# Antibody swaps against a lipocalin-like domain from Cytophagia

The target was a lipocalin-like domain-containing protein from Cytophagia, possibly just one domain of the full protein. Its site combined the stretch from E-to-V strand residues with a nearby hydrophobic loop and a longer, partly charged loop. All structures and binding effects here were computed, and none should be taken as a laboratory result.

Target: MKTYLKLFILLAIVGQSCAKRKTDPTLSDLLNGTFKAKEVKEATLVVFREGAASNIIPGYSKYRITFLVTSSGRRNVKLTEYSGEVFEGTWSFDEANKLLTFNNLSPRPAAGNLAFNVDKLEKGTLILRNTKPNPKTGETLNQYSLVPE

Starting antibody Fv: VH: DVQLQESGPSLVKPSQTLSLTCSVTGDPNNMLIWSWIRKFPGNRLEYMGYVTIDGDVGYNPSLKSRISITRDTSKNQYYLDLNSVTTEDTATYYCANLPRGYWGQGTLVTVSA VL: DIVLTQSPATLSVTPGNSVSLSCRASQSDDSRLHWYQQKSHESPRLLIKYTFLRASGIPSRFSGSGSGTDFTLSINSVETEDFGMYFCQQSQDPPYTFGGGTKLEIK

Here is the predicted structure of the unmutated complex.
């Protein structure tokens, strides 16, 4: 009797773990809403930090990424660059490789599709690194430390 | 210390391909992009293009039909090919990592019949 | 392409005096204008990045200023090792164009 109860409790815990996967947010679920720049590095140089007395590139106070998943499941993105230029398109996220891609951006940015390594993605924090040199920053590989707005 | 050094022929005939090598020594894994720049007689500098460690390229539109930039990461070497040269391509050619401000010594290439 | 116009083409100065070198851009270029020095038989040397920031190892007598389309490199109390060519460069819009240069020479 007691042995079957312990086994039943263990099976229930394992069953909860399987159901837990169904009810847990994926990393992709954290890509929702609008993020603003807390800190931006171009190559190794900090060019922007929110709240600093002065910044090398103050335009990053305008930097925004808005992630929206529509009711039909479409993954829309709006990017506002440090210049104030706005690009709209779709996003995809390869969770296994931590690769975030913006596709079909309109107007077309100089770099075409944008791709980022996701160094950190958790509630309240998103850290991205360009996978390619950014033509709008002089060929730097950039790191964007982002927080919800 | 990171060092960049250009090498290749100093004389190329018109209509031929100009081919140069940039050899990188020191700490090359911290630099992920290499660019080619040339200085014409009369001190005009022209950005030519780049190659990344992953092989992505970007070219000056004025050269895009004639230019190829490639790399061999196992040798830490980065290559410039400029096709169909004319005497107007006579210049000192530099390789550089522009974000960090590292430049090679430069190599003069003369295009002459 | 963004055209960078440097003036004057040649600037003669007695060591110890101060000078200003001008770079004008054909389009507005905020914060992404850089200055290089090139002495005879040497490669270009980055002096000032992002309009204002001295590169590592650059003496404090070099400073940069400007915004929009008008940018200035200032050299306070020119030293004999400062003679050579000076170029501005923009990195906001490819291709990353250079100015035509200013030659700084002894008076």
């Amino acid at each position: 009797m007691k042995t079957y109860l312990k086994l039943f409790i263990l099976l229930a815990i394992v069953g909860q773990s399987c159901a837990k996967r169904k009810t847990d947010p994926t990393l992709s679920d954290l890509l929702n809403g609008t993020f603003k720049a807390k800190e931006v590095k171009e190559a190794t140089l900090v060019v922007f930090r929110e709240g600093a007395a002065s910044n090398i590139i103050p335009g990053y106070s305008k930097y925004r990424i808005t992630f929206l998943v529509t009711s039909s499941g479409r993954r829309n993105v709006k990017l506002t660059e440090y210049s104030g230029e706005v690009f709209e398109g779709t996003w995809s996220f390869d969770e296994a490789n931590k690769l975030l891609t913006f596709n079909n951006l309109s107007p077309r940015p100089a770099a075409g599709n944008l791709a980022f390594n996701v160094d950190k993605l958790e509630k309240g924090t998103l850290i991205l690194r360009n996978t390619k040199p950014n033509p709008k920053t002089g060929e730097t590989l950039n790191q964007y430390s982002l927080v919800p707005e | 210390d990171v060092q960049l050094q250009e090498s290749g022929p100093s004389l190329v005939k018109p209509s031929q391909t100009l081919s140069l090598t940039c050899s990188v020594t020191g700490d090359p894994n911290n630099m992920l992009i290499w660019s080619w720049i040339r200085k014409f007689p009369g001190n005009r500098l022209e950005y030519m293009g780049y190659v990344t460690i992953d092989g992505d390229v970007g070219y000056n539109p004025s050269l895009k039909s004639r230019i190829s930039i490639t790399r061999d990461t196992s040798k830490n070497q980065y290559y410039l090919d400029l096709n169909s040269v004319t005497t107007e391509d006579t210049a000192t050619y530099y390789c550089a990592n522009l974000p960090r401000g590292y430049w090679g010594q430069g190599t003069l290439v003369t295009v002459s019949a | 392409d963004i055209v960078l116009t440097q003036s004057p083409a040649t600037l003669s100065v007695t060591p110890g005096n101060s000078v200003s070198l001008s770079c004008r851009a054909s389009q507005s270029d905020d914060s992404r204008l850089h200055w290089y020095q090139q002495k005879s038989h040497e490669s270009p040397r980055l002096l000032i990045k992002y309009t204002f920031l001295r590169a590592s190892g650059i003496p404090s007598r070099f400073s940069g200023s400007g915004s929009g389309t008008d940018f200035t490199l200032s050299i306070n109390s020119v030293e004999t090792e400062d003679f050579g060519m000076y170029f501005c460069q923009q990195s906001q819009d490819p291709p990353y164009t250079f100015g035509g240069g200013t030659k700084l020479e002894i008076k």

H: and L: mark the antibody's heavy and light chains, and unprefixed residues are the target's. Numbering is sequential along each chain. The site included E42, L45 and V47 in strands, plus loop residues I56, I57, Y82 and T131 through L141.

## CDR-H3 and the light-chain loops

The first design carried H:P99→Q, replacing a proline that rested against T140. In its presence, predicted binding appeared enhanced, and this became the running best. The glutamine hydrogen-bonded to the backbone of E139, so it probably helped by offering a donor that proline lacks.

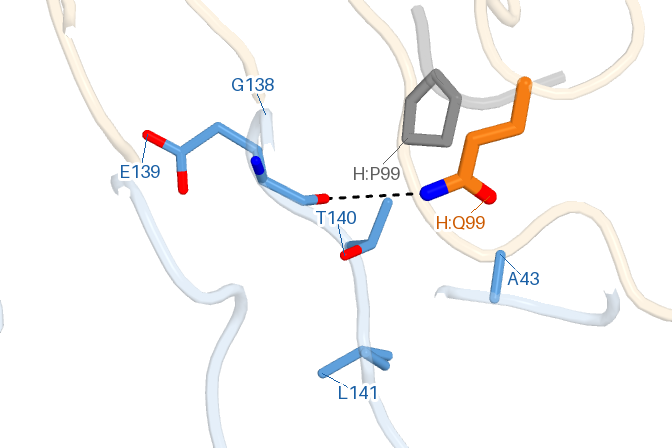
H:P99→Q near A43, E139 and T140, with the old side chain gray, the new one orange and target residues blue. Each close-up shows one of several predicted models, with close polar atoms joined by dashes; the text goes by what most predictions agree on, which may be fewer bonds.

Next came L:S31→Y, L:P94→F and L:Y96→F. The serine had hydrogen-bonded to the I56 backbone, and the proline had touched P135. The tyrosine had lain against G138 and E139, hydrogen-bonding to E139 and the P135 backbone. Once these swaps were in, predicted affinity was far lower. The complex could not be modelled reliably, leaving no way to separate added bulk from lost hydrogen bonds.

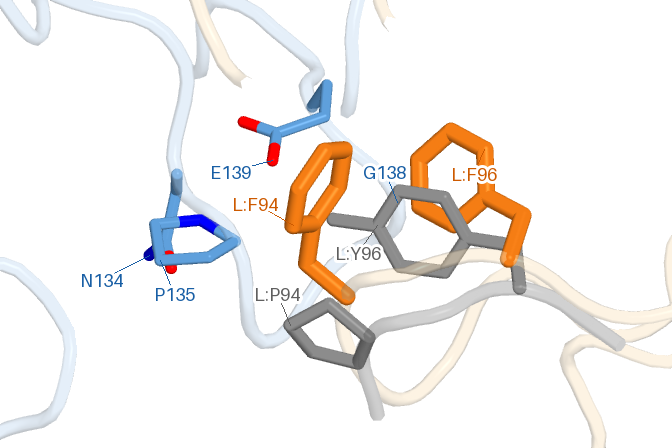
L:Y96→F and L:P94→F laid onto the earlier pose, near P135, G138 and E139.

## L:R32 and its neighbours

L:R32→L changed a CDR-L1 arginine that formed a salt bridge with E42, hydrogen-bonded to Y82 and leaned on I57, Y82 and T137. With this swap, the binder was expected to bind much less tightly. No dependable binding geometry emerged. Leucine can make neither polar bond, which suggested that this spot needed more than a greasy side chain.

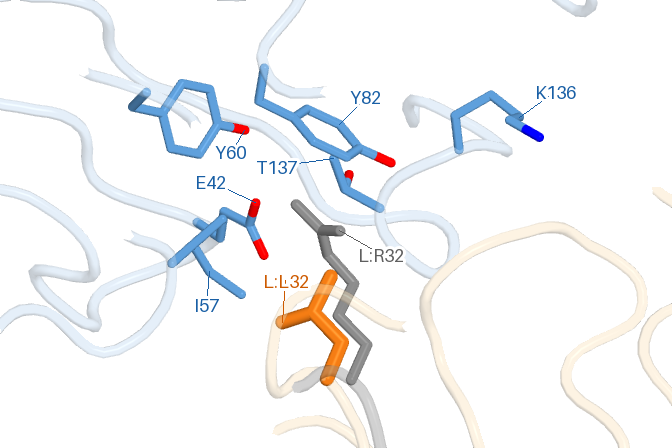
L:R32→L overlaid on the earlier pose, beside E42, I57 and Y82.

Another design combined H:Y50→L, L:R32→F and L:L53→M. Besides the arginine's links to E42 and Y82, this involved H:Y50's contact with P133 and E139 and L:L53's with L45 and I56. The computed verdict was much worsened binding, with no settled placement. Phenylalanine plausibly shared leucine's inability to bond with E42, though the other swaps may have contributed.

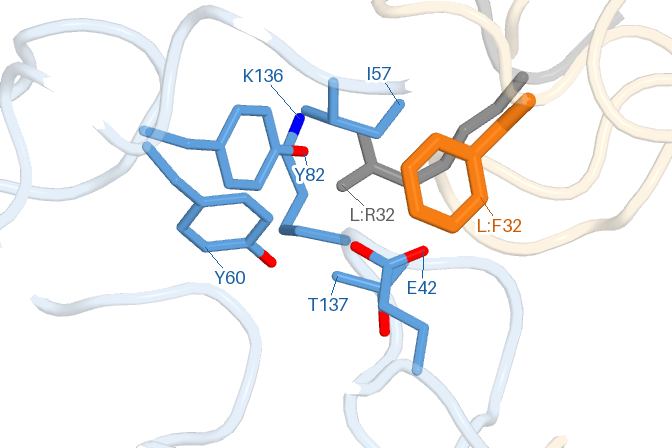
L:R32→F placed on the earlier pose, near E42, Y60 and Y82.

L:R32→I came with L:S91→N and L:D93→Y. The arginine had paired with E42, the serine had a backbone-to-backbone hydrogen bond with G138, and the aspartate had a salt bridge with K136. Under this variant, interaction was predicted to be strongly disfavoured. Its orientation was uncertain, but removing the partners of both E42 and K136 seemed a likely cause.

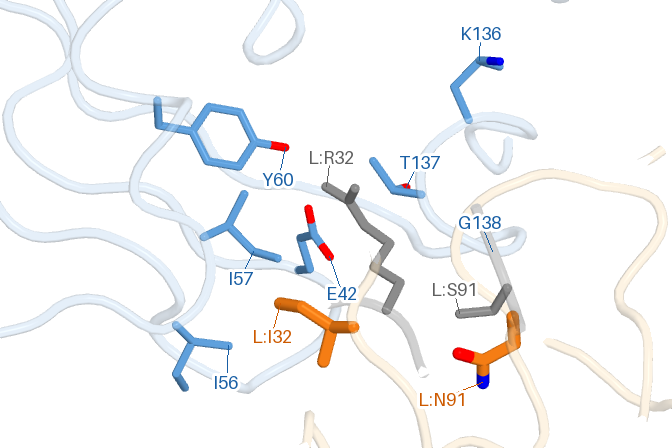
L:R32→I and L:S91→N superimposed on the earlier pose, near E42, T137 and G138.

## The CDR-2 tyrosines and CDR-L3

The next swaps were H:Y50→D, L:Y50→S and L:D93→V. H:Y50 had covered P133 and E139, and L:D93 had paired with K136. L:Y50 had hydrogen-bonded to E42 while lying across L45, V47, I56 and I57. For this set, predicted binding was far lower, and no trustworthy complex resulted. Serine was probably too small for that hydrophobic patch, and aspartate may have repelled E139, but neither swap was tested alone.

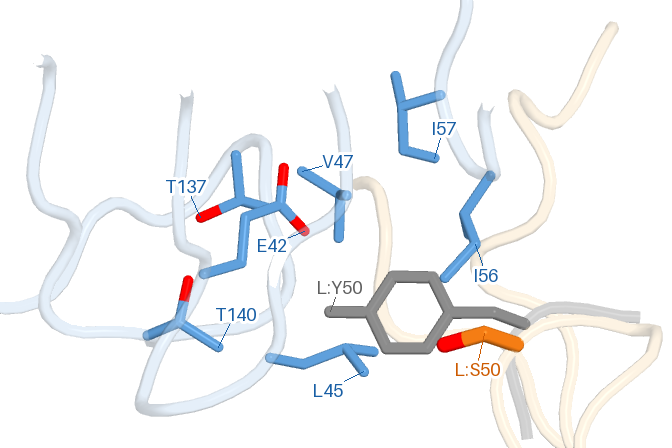
L:Y50→S laid onto the earlier pose, near E42, L45, V47, I56 and I57.

H:Y50→L then joined L:L53→W and L:Y96→S. The old residues had touched P133 and E139, L45 and I56, and P135, G138 and E139, respectively. In the presence of these swaps, modelled binding appeared greatly diminished.

H:L50 kept only E139, L:W53 kept only I56, and L:S96 made no lasting contact. H:I33 gained L141 and L:P94 gained E139, but H:Q99's hydrogen bond, L:D93's salt bridge and L:D30's contact with Y82 disappeared. Shrinking both tyrosines may have left the P133 to E139 stretch poorly supported.

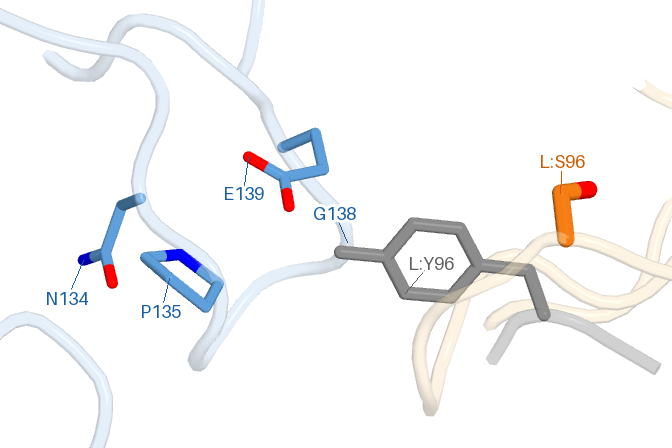
L:Y96→S beside P135, G138 and E139.

Then came L:R32→Q, L:Y50→H and L:P94→Y, changing both partners of E42 and the proline against P135. Once these were in the sequence, predicted affinity was about unchanged, and the running best stayed.

L:Q32 and L:H50 both hydrogen-bonded to E42. The glutamine still touched Y82 and T137, the histidine kept I56 and I57, and L:Y94 reached P135 and E139. Elsewhere, H:Y47 took up a hydrogen bond to E139 as L:Y96 lost one. The salt bridge to E42 thus seemed dispensable in this combination, perhaps because hydrogen bonding continued and new contacts offset the losses.

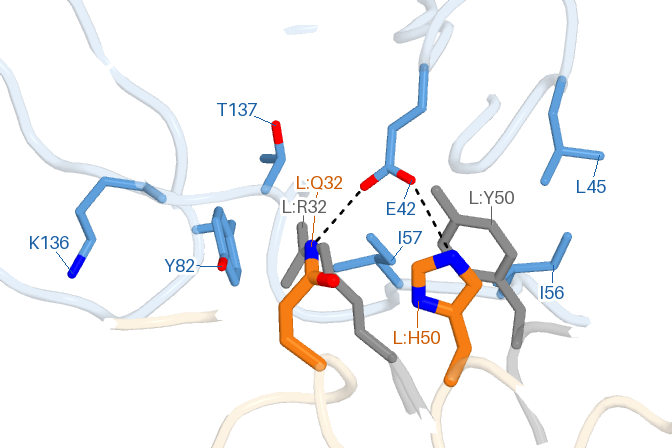
L:Y50→H and L:R32→Q near E42, I56, I57 and Y82.

L:S91→Q replaced the serine whose backbone bonded to that of G138. With it, the binder was expected to bind about as tightly, and the swap was not kept. The same hydrogen bond persisted, presumably because it did not involve the side chain.

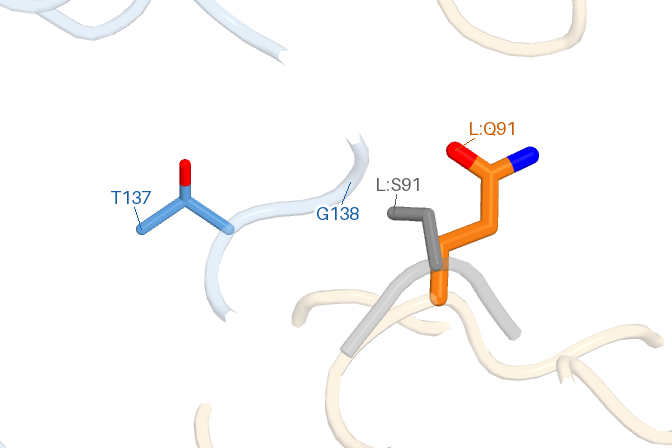
L:S91→Q next to T137 and G138.

Another design held L:R32→L, L:Y50→M and L:L53→Y. The first two positions had bonded to E42, and the leucine had touched L45 and I56. The predicted verdict was sharply worsened binding, without a credible docked arrangement. L:R32→L had been enough for that alone, so little could be learned about its companions.

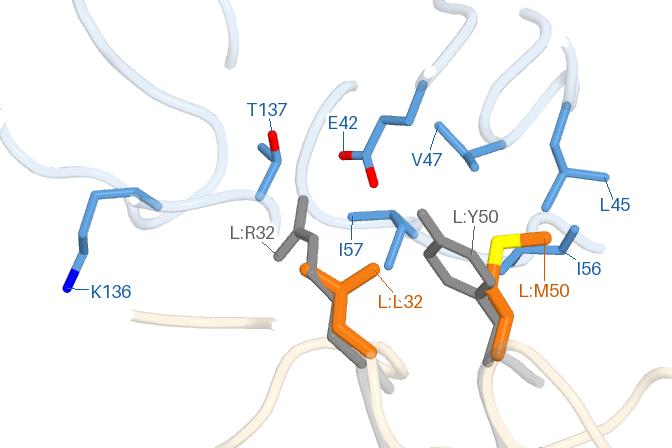
L:R32→L and L:Y50→M overlaid on the earlier pose, near E42, L45 and I57.

H:I33→V, L:P94→S and L:Y96→L followed. The isoleucine had touched P133 and E139, and the proline P135. The tyrosine had contacted G138 and hydrogen-bonded to E139 and the P135 backbone. Under this variant, interaction was predicted to be favoured, and it became the running best, still carrying H:Q99.

L:S94 kept contact with P135, bonded to it backbone to backbone, and also hydrogen-bonded to E139. L:L96 stayed against G138, H:V33 touched L141, and L:D93 now also nestled against K136. H:Q99's hydrogen bond and L:D30's contact with Y82 were lost. Serine has a backbone NH and a hydroxyl, both absent from proline, so it apparently took over the tyrosine's polar role. The gain could be credited only to the three swaps together.

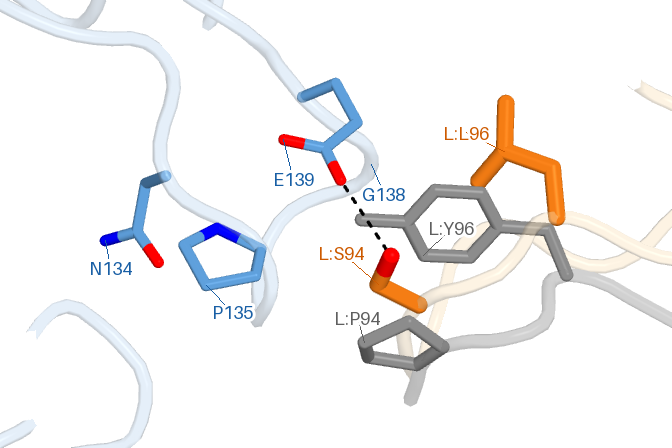
L:Y96→L and L:P94→S beside P135, G138 and E139.

## The surface around E42 and K136

On that background came L:R32→Q, L:Y50→I and L:D93→E, altering both residues bonded to E42 and the aspartate paired with K136. For this trio, computed binding was much lower, and the placement was unreliable. L:Q32 had been tolerated beside a histidine, whereas isoleucine cannot hydrogen-bond to E42. That may have mattered, as may the longer acid or the changed background.

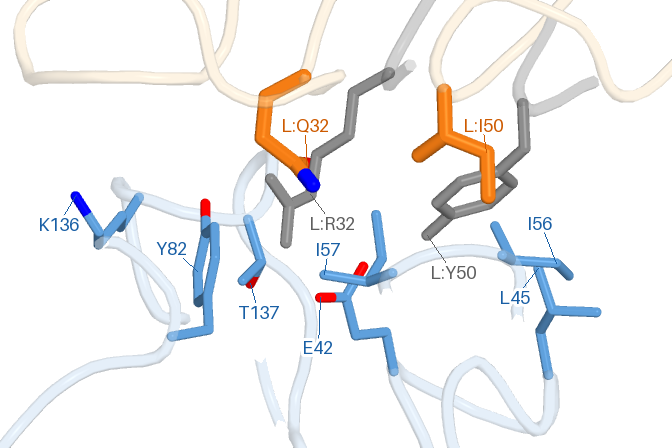
L:Y50→I and L:R32→Q placed on the earlier pose, near E42, I57 and Y82.

L:Y50→R alone replaced the ring that bonded to E42 and covered L45, V47, I56 and I57. In its presence, predicted binding appeared greatly diminished. The arginine formed a salt bridge with E42 and kept L45 and I56, but lost V47 and I57. H:Y47 and L:S94 added contacts with E139. A flexible, charged chain probably covered the hydrophobic patch less well than a ring, and it put another positive charge near L:R32.

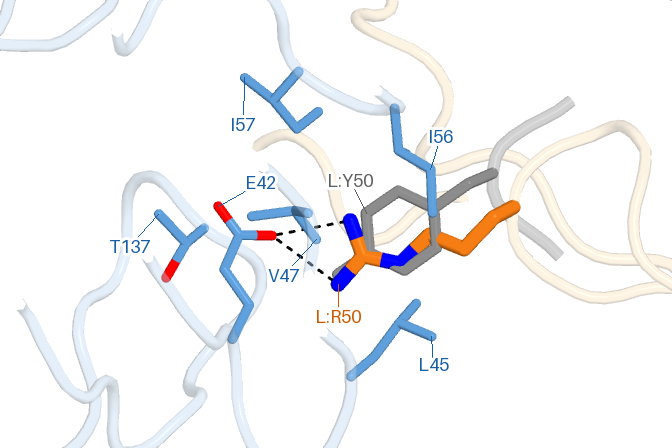
L:Y50→R near E42, L45, V47, I56 and I57.

H:Y50→P, L:R32→N and L:D93→Y changed the tyrosine against P133 and E139 and the salt-bridge partners of E42 and K136. Once these were in, expected affinity was far lower, with no convincing bound structure. Asparagine may have been too short to reach E42, and proline may have distorted CDR-H2, but their effects could not be separated.

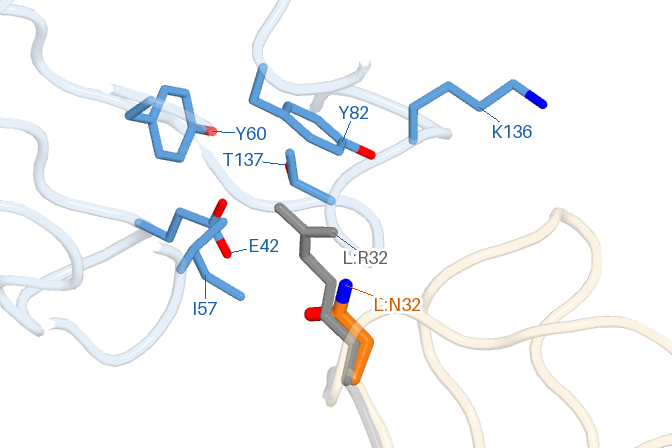
L:R32→N laid onto the earlier pose, near E42, Y82 and T137.

## What this target wants from a binder

The overall best carried H:P99→Q, H:I33→V, L:P94→S and L:Y96→L. It was predicted to bind far better than the start, with a confidently modelled interface.

Best design: VH: DVQLQESGPSLVKPSQTLSLTCSVTGDPNNMLVWSWIRKFPGNRLEYMGYVTIDGDVGYNPSLKSRISITRDTSKNQYYLDLNSVTTEDTATYYCANLQRGYWGQGTLVTVSA VL: DIVLTQSPATLSVTPGNSVSLSCRASQSDDSRLHWYQQKSHESPRLLIKYTFLRASGIPSRFSGSGSGTDFTLSINSVETEDFGMYFCQQSQDSPLTFGGGTKLEIK

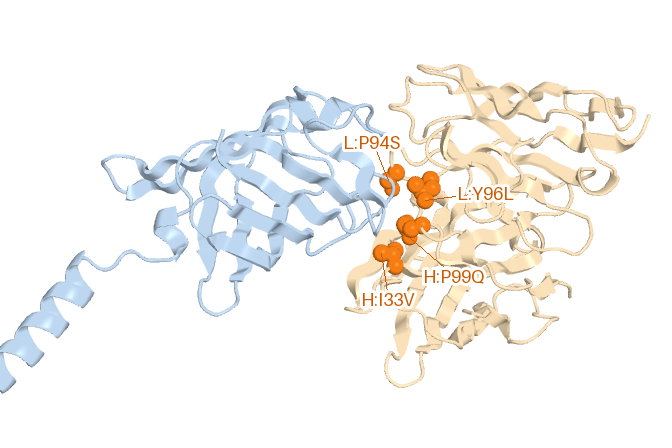
The whole final complex, with the target pale blue, the binder pale orange and side chains that differ from the start as orange spheres.

Around E42, the predictions favoured a long hydrogen-bond donor at L:32 and a polar aromatic ring at L:50, spread over L45, V47, I56 and I57. Arginine and tyrosine served best overall, while glutamine and histidine held level in one combination. L:L53 completed the hydrophobic cover.

Along the long loop, they favoured a small polar L:S94 bonding to P135 and E139, together with L:L96 against G138 and H:V33 against L141. H:Q99 helped by itself and ended up touching A43 and T140. L:91 worked through its backbone and accepted serine or glutamine. H:Y50 over P133 and E139, and L:D93 opposite K136, looked worth keeping, although neither was changed alone.

The clearest things to avoid in these predictions were a nonpolar residue at L:32 and giving up the ring at L:50, even in exchange for a salt bridge.